Researcher: The target is an Fe2+/Zn2+ uptake regulation protein from Lachnospiraceae, possibly just one domain of it, and the binder is a nanobody.

Target: MSQEQVLKLLQDNGKRITQQRKILVDVILNGQWECCKEIYYEAAKRDLSIGMATVYRMMTTLEEIGVIERRCVFCIKENRDCIPK

Starting nanobody: QVQLQESGGGLVMTGGSLRLSCAVSGRTFSINFIAWFRQAPGKEREFVSGMSWNRDRTYSADSVKDRFTISRDKTKNTVYLQMNSLKPEDTAVYYCAADGPYEYIIKFRPESYAYWGQGTQVTVSS

Where is the site?

Modeller: It centres on the target's I68–R70 strand, flanked by helices and loops. Hydrophobic I28, L29 and M59 sit alongside acidic E34, E63 and E69 and basic R71. Numbering runs sequentially along each chain, not by an antibody scheme. All structures and effects here are computed predictions about the interface, not measurements.

Researcher: What does F29->W do in the nanobody's CDR1?

Modeller: Predicted affinity stays about the same. Neither ring makes a lasting contact with the target, so the extra bulk probably has nothing to act on. The starting design remains the parent.

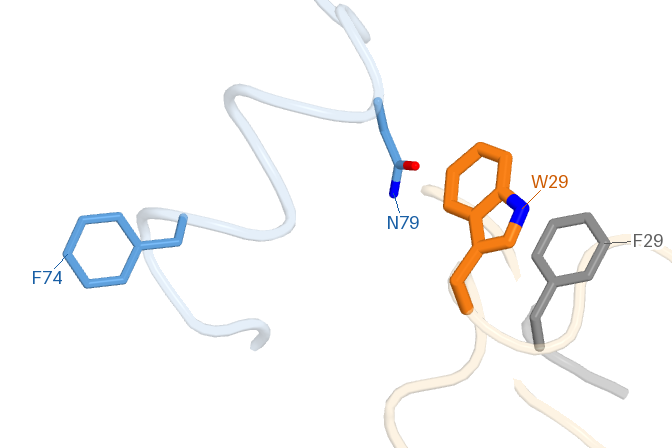
F29->W near target F74 and N79, with the old side chain gray, the new one orange and target residues blue. These views use one predicted model apiece and draw its polar contacts as dashes; the description keeps to bonds found in a majority of the models.

Researcher: And K107->L, in CDR3?

Modeller: There is little change in predicted affinity. Lysine forms a salt bridge with target E69 and hydrogen bonds to the backbone of G66 and I68. Leucine gives these up, but lies against V67 through E69 and keeps the backbone pairing with V67. The charge seems dispensable. The parent stays.

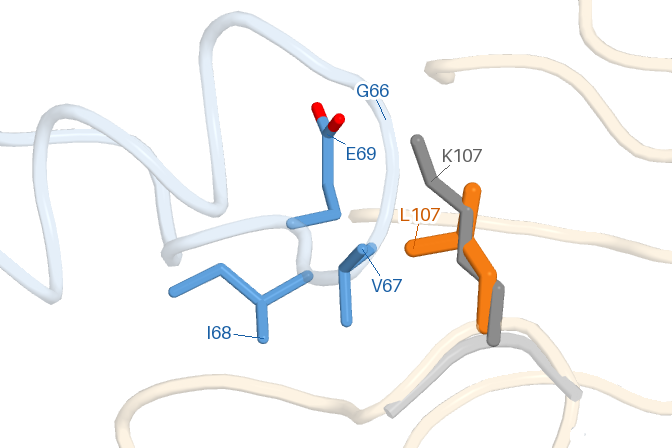
K107->L with target G66, V67, I68 and E69.

Researcher: What about I106->K?

Modeller: Predicted affinity falls, and the mutant is dropped. Isoleucine rests against target I28 and L29, whereas lysine leaves the complex without a reliable pose. That greasy patch probably accommodates a charge poorly.

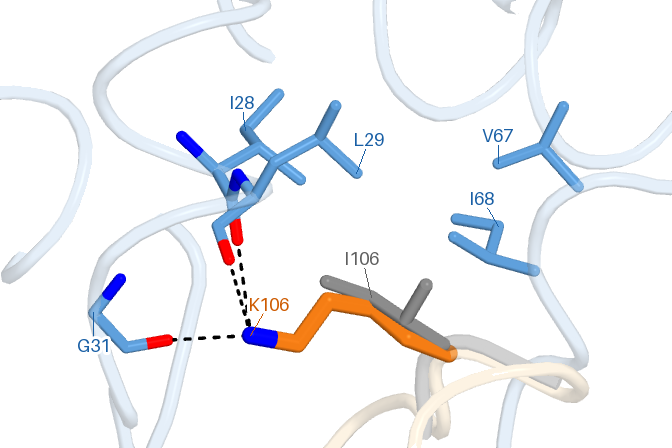
I106->K with target I28, L29, G31, V67 and I68.

Researcher: How does S30->Q fare in CDR1?

Modeller: It leaves predicted affinity essentially level. Both residues hydrogen bond to target R71 through their backbone, which likely makes the side chain unimportant. The parent is unchanged.

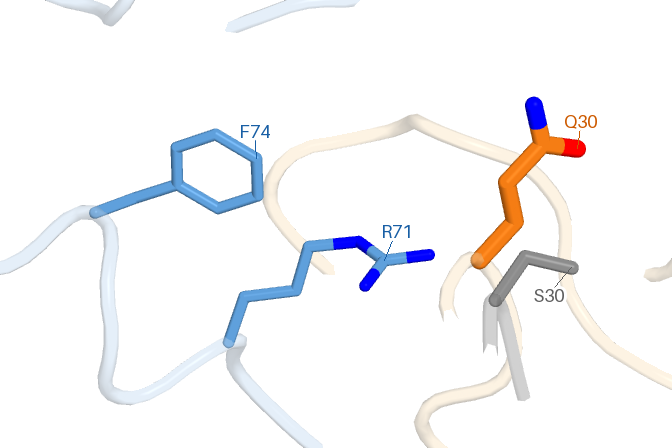
S30->Q with target R71 and F74.

Researcher: What of F33->L in CDR1 together with K107->I?

Modeller: Predicted affinity rises, and this mutant becomes the parent. Leucine only grazes target E69, where phenylalanine lay against it. Isoleucine loses lysine's salt bridge and side-chain hydrogen bonds, but covers target G66 through E69 and still pairs with V67. The binder's R57 also gains hydrogen bonds to the backbone of target E63 and E64. Because the substitutions come together, neither can take the credit alone.

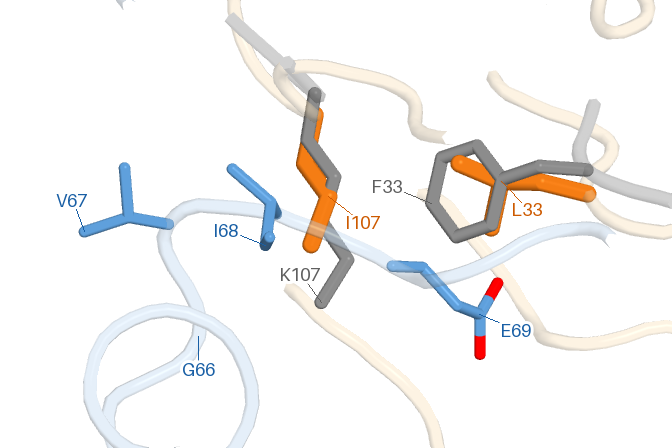
K107->I and F33->L with target G66, V67, I68 and E69.

Researcher: What happens with Y104->K in CDR3?

Modeller: Predicted affinity falls sharply, so tyrosine stays. Its ring sits among target I28, W33, I39, M59, I68 and R70, and with lysine no dependable pose emerges. A flexible, charged chain is presumably a poor filling for this largely hydrophobic pocket.

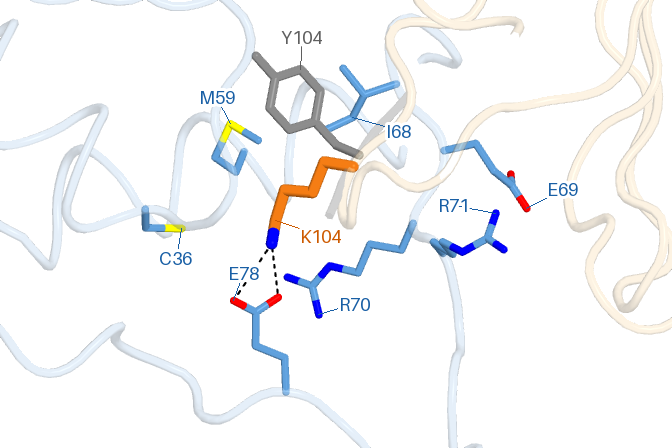
Y104->K with target C36, M59, I68, E69, R70, R71 and E78.

Researcher: And G100->R?

Modeller: That lowers predicted affinity, and glycine stays. Its backbone hydrogen bonds to target R71, which arginine merely brushes. The binder's Y104 also loses touch with target W33 and I39, suggesting that the large side chain disturbs the loop.

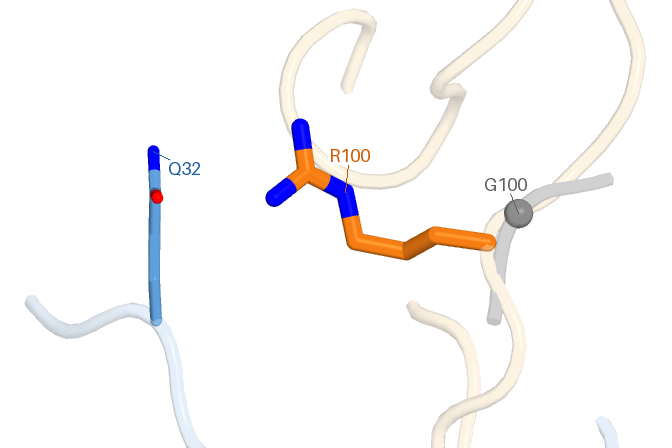
G100->R with target Q32.

Researcher: What does I105->V do?

Modeller: Predicted affinity hardly moves. Valine keeps isoleucine's backbone pairing with target E69 and also leans against that residue. Both branch at the beta carbon, which probably suits a strand-like conformation. The parent keeps isoleucine.

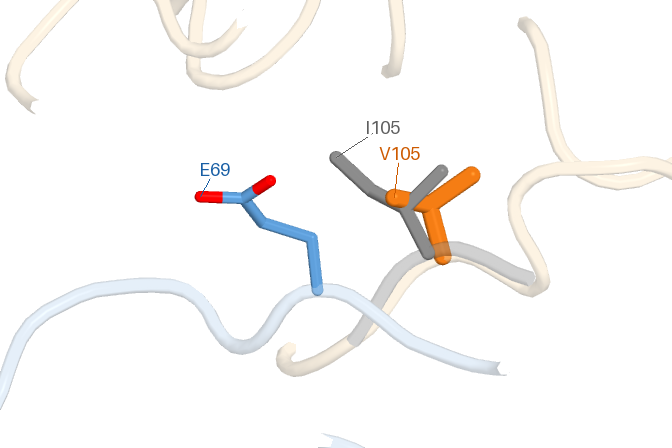
I105->V with target E69.

Researcher: How about F108->P?

Modeller: The mutant falls in predicted affinity and is set aside. Both residues touch target M1, while the binder's R55 loses its salt bridge with target E69. Proline may strain the loop, but the local contacts do not explain the fall.

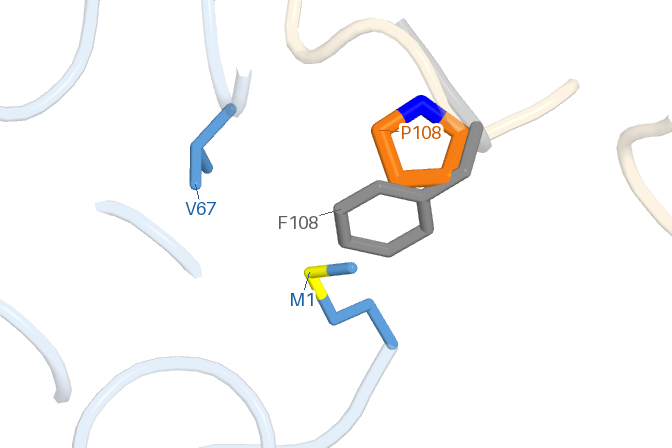
F108->P with target M1 and V67.

Researcher: And Y102->E?

Modeller: Predicted affinity goes down, so the parent stands. Tyrosine lies against target Q32, whereas glutamate only skims R71, and the binder's Y104 slips from target W33 and I39. An acid may be unwelcome so near the target's E34.

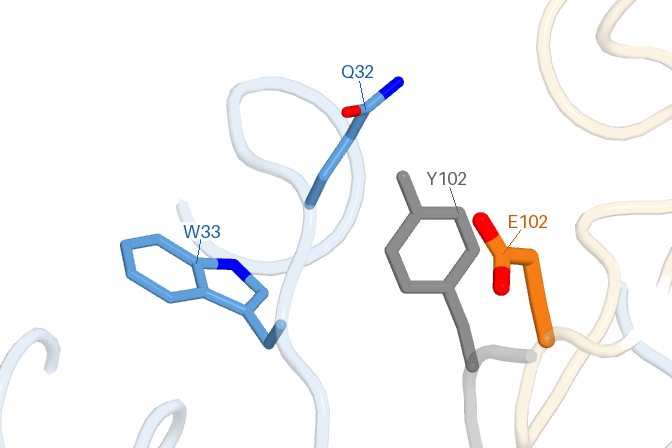
Y102->E with target Q32 and W33.

Researcher: What comes of I105->H?

Modeller: A fall in predicted affinity, and isoleucine is retained. The backbone pairing with target E69 survives, so the contacts offer no clear cause. Since valine is tolerated, the position may prefer a compact, branched side chain.

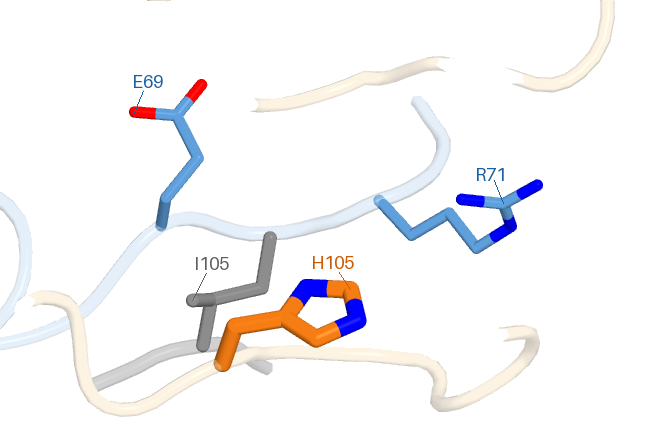
I105->H with target E69 and R71.

Researcher: What about Y104->F?

Modeller: Predicted affinity is about equal to the parent's. Phenylalanine loses the hydrogen bond and contact with target I28, but still meets W33, I39, M59, I68 and R70. Set beside the lysine mutant, this suggests the ring matters more than the hydroxyl. The parent keeps tyrosine.

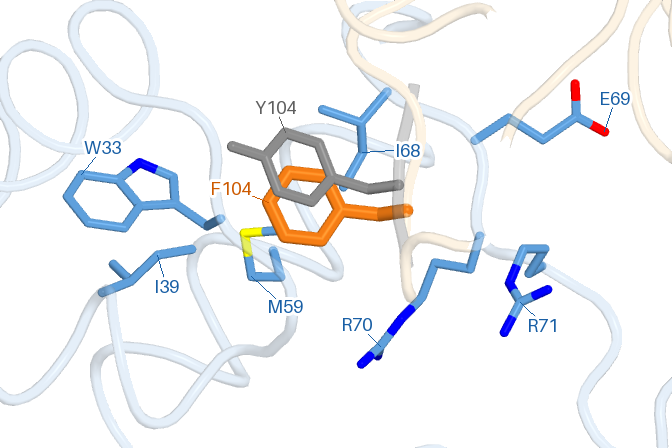
Y104->F with target W33, I39, M59, I68, E69, R70 and R71.

Researcher: And I107->P?

Modeller: Predicted affinity drops steeply, and the mutant is discarded. Isoleucine pairs its backbone with target V67, while proline yields no trustworthy pose. Proline lacks an amide hydrogen and restricts the backbone, so it plausibly breaks that pairing.

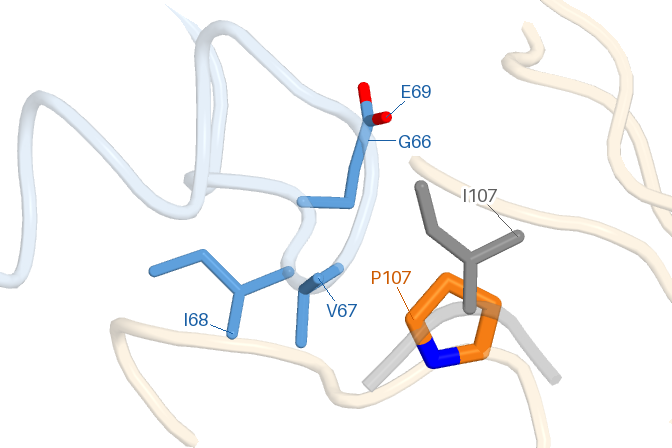
I107->P with target G66, V67, I68 and E69.

Researcher: How does E103->R turn out?

Modeller: Predicted affinity rises, making this the new parent. Glutamate bonds to the backbone of target E34, C36 and R71. Arginine keeps the R71 pairing, lies against E34 and C75, and forms a salt bridge with D81. The binder's Y104 shifts too, pairing its backbone with target W33 while leaving I39 and I68. A positive charge likely suits these acidic neighbours better.

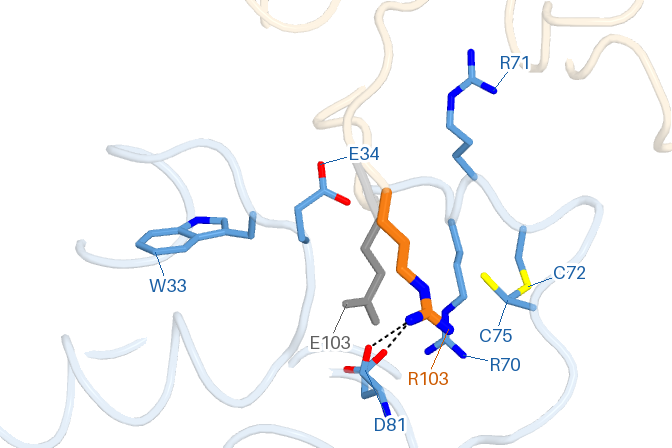
E103->R with target W33, E34, R70, R71, C72, C75 and D81.

Researcher: What does R55->D do in CDR2?

Modeller: It reduces predicted affinity, so arginine stays. Salt bridges with target E63 and E69 give way to an aspartate close to E69, probably turning attraction into repulsion.

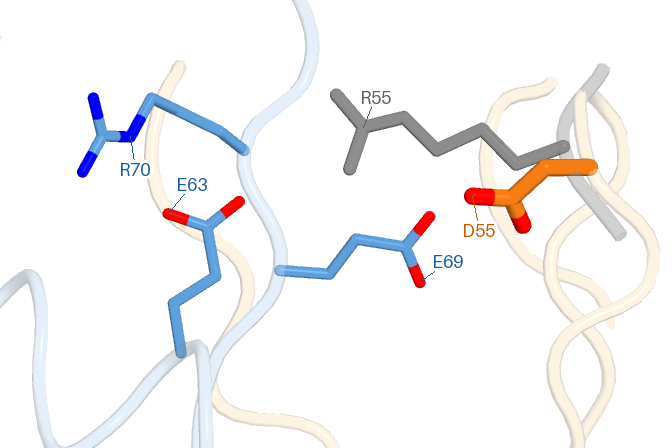
R55->D with target E63, E69 and R70.

Researcher: And R109->Y, in CDR3?

Modeller: Predicted affinity falls a long way, and the parent is kept. Arginine hydrogen bonds to the backbone of target L29 and G31, while tyrosine touches and bonds to M1 instead. The binder's Y104 loses its pairing with target W33, and its I106 leaves target I28. The ring may pull the loop out of place.

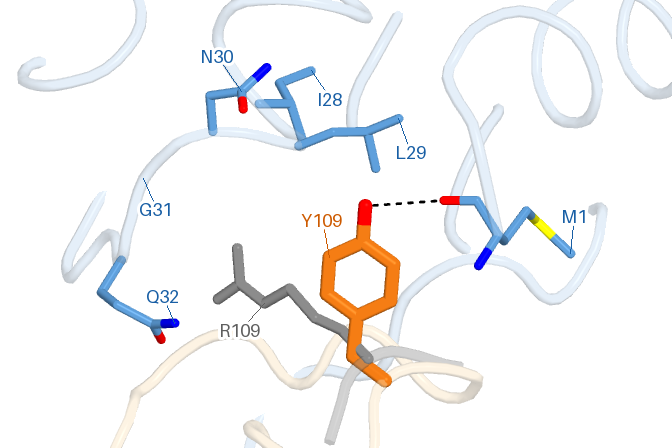
R109->Y with target M1, I28, L29, N30, G31 and Q32.

Researcher: What about I107->D?

Modeller: The fall in predicted affinity is large, so isoleucine stays. Its contacts along target G66 through E69 give way to a complex that cannot be placed with confidence. Lysine, leucine and isoleucine all offer a hydrocarbon stretch here, whereas aspartate offers little and would probably repel E69.

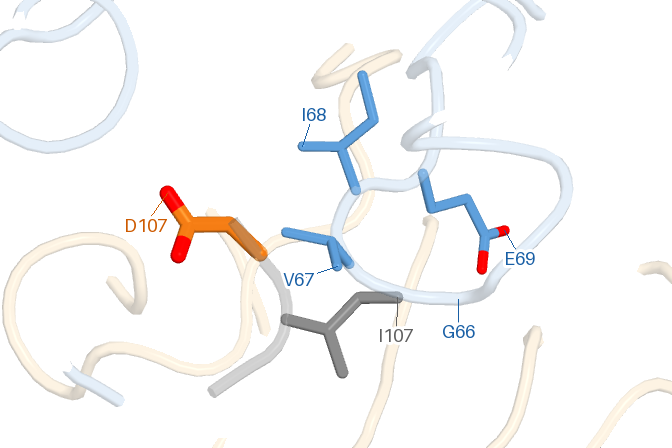
I107->D laid onto the parent's pose, with target G66, V67, I68 and E69.

Researcher: How does Y102->K fare?

Modeller: Predicted affinity goes up, and the mutant takes over as parent. Lysine keeps tyrosine's contact with target Q32 and adds W33. No salt bridge appears, but given the fall with glutamate, a positive charge near the target's E34 may help.

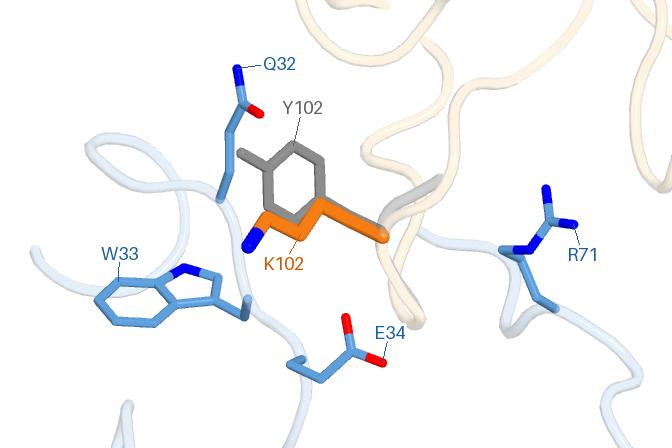
Y102->K with target Q32, W33, E34 and R71.

Researcher: And R109->K?

Modeller: This raises predicted affinity and is carried forward. Arginine's hydrogen bond to the backbone of target L29 is replaced by lysine resting against that residue, which does not readily explain the gain. Considering tyrosine as well, a flexible, basic side chain seems to matter more than that bond.

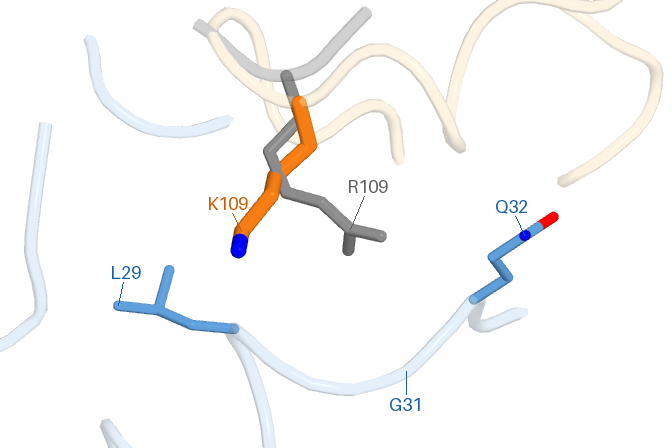
R109->K with target L29, G31 and Q32.

Researcher: Which design is best overall?

Modeller: That last mutant, which carries F33->L, Y102->K, E103->R, K107->I and R109->K. Its predicted affinity is far above the starting design's, and its interface is modelled with confidence.

Final nanobody: QVQLQESGGGLVMTGGSLRLSCAVSGRTFSINLIAWFRQAPGKEREFVSGMSWNRDRTYSADSVKDRFTISRDKTKNTVYLQMNSLKPEDTAVYYCAADGPKRYIIIFKPESYAYWGQGTQVTVSS

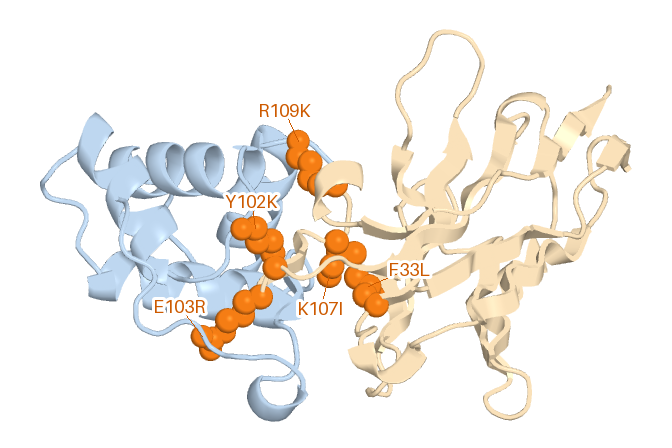
The final complex, with the target pale blue, the nanobody pale orange and side chains that differ from the start as orange spheres.

Researcher: So what does this target want from a binder?

Modeller: The predictions favor a CDR3 that runs along the target's strand, with binder positions 103, 105 and 107 pairing their backbones with target R71, E69 and V67. They favor an aromatic ring at binder position 104, isoleucine or valine at 105, and isoleucine at 106 and 107, with G100 and F108 retained.

Around that core, they favor positive charge: the binder's K102 beside target E34, its R55 against E63 and E69, its K109 by L29, and its R103, which reaches target E78 in the final model. Binder positions 29 and 30 seem indifferent to the substitutions tried. The predictions disfavor acids at binder positions 55, 102 and 107, lysine at 104 or 106, proline at 107 or 108, arginine at 100, histidine at 105 and tyrosine at 109.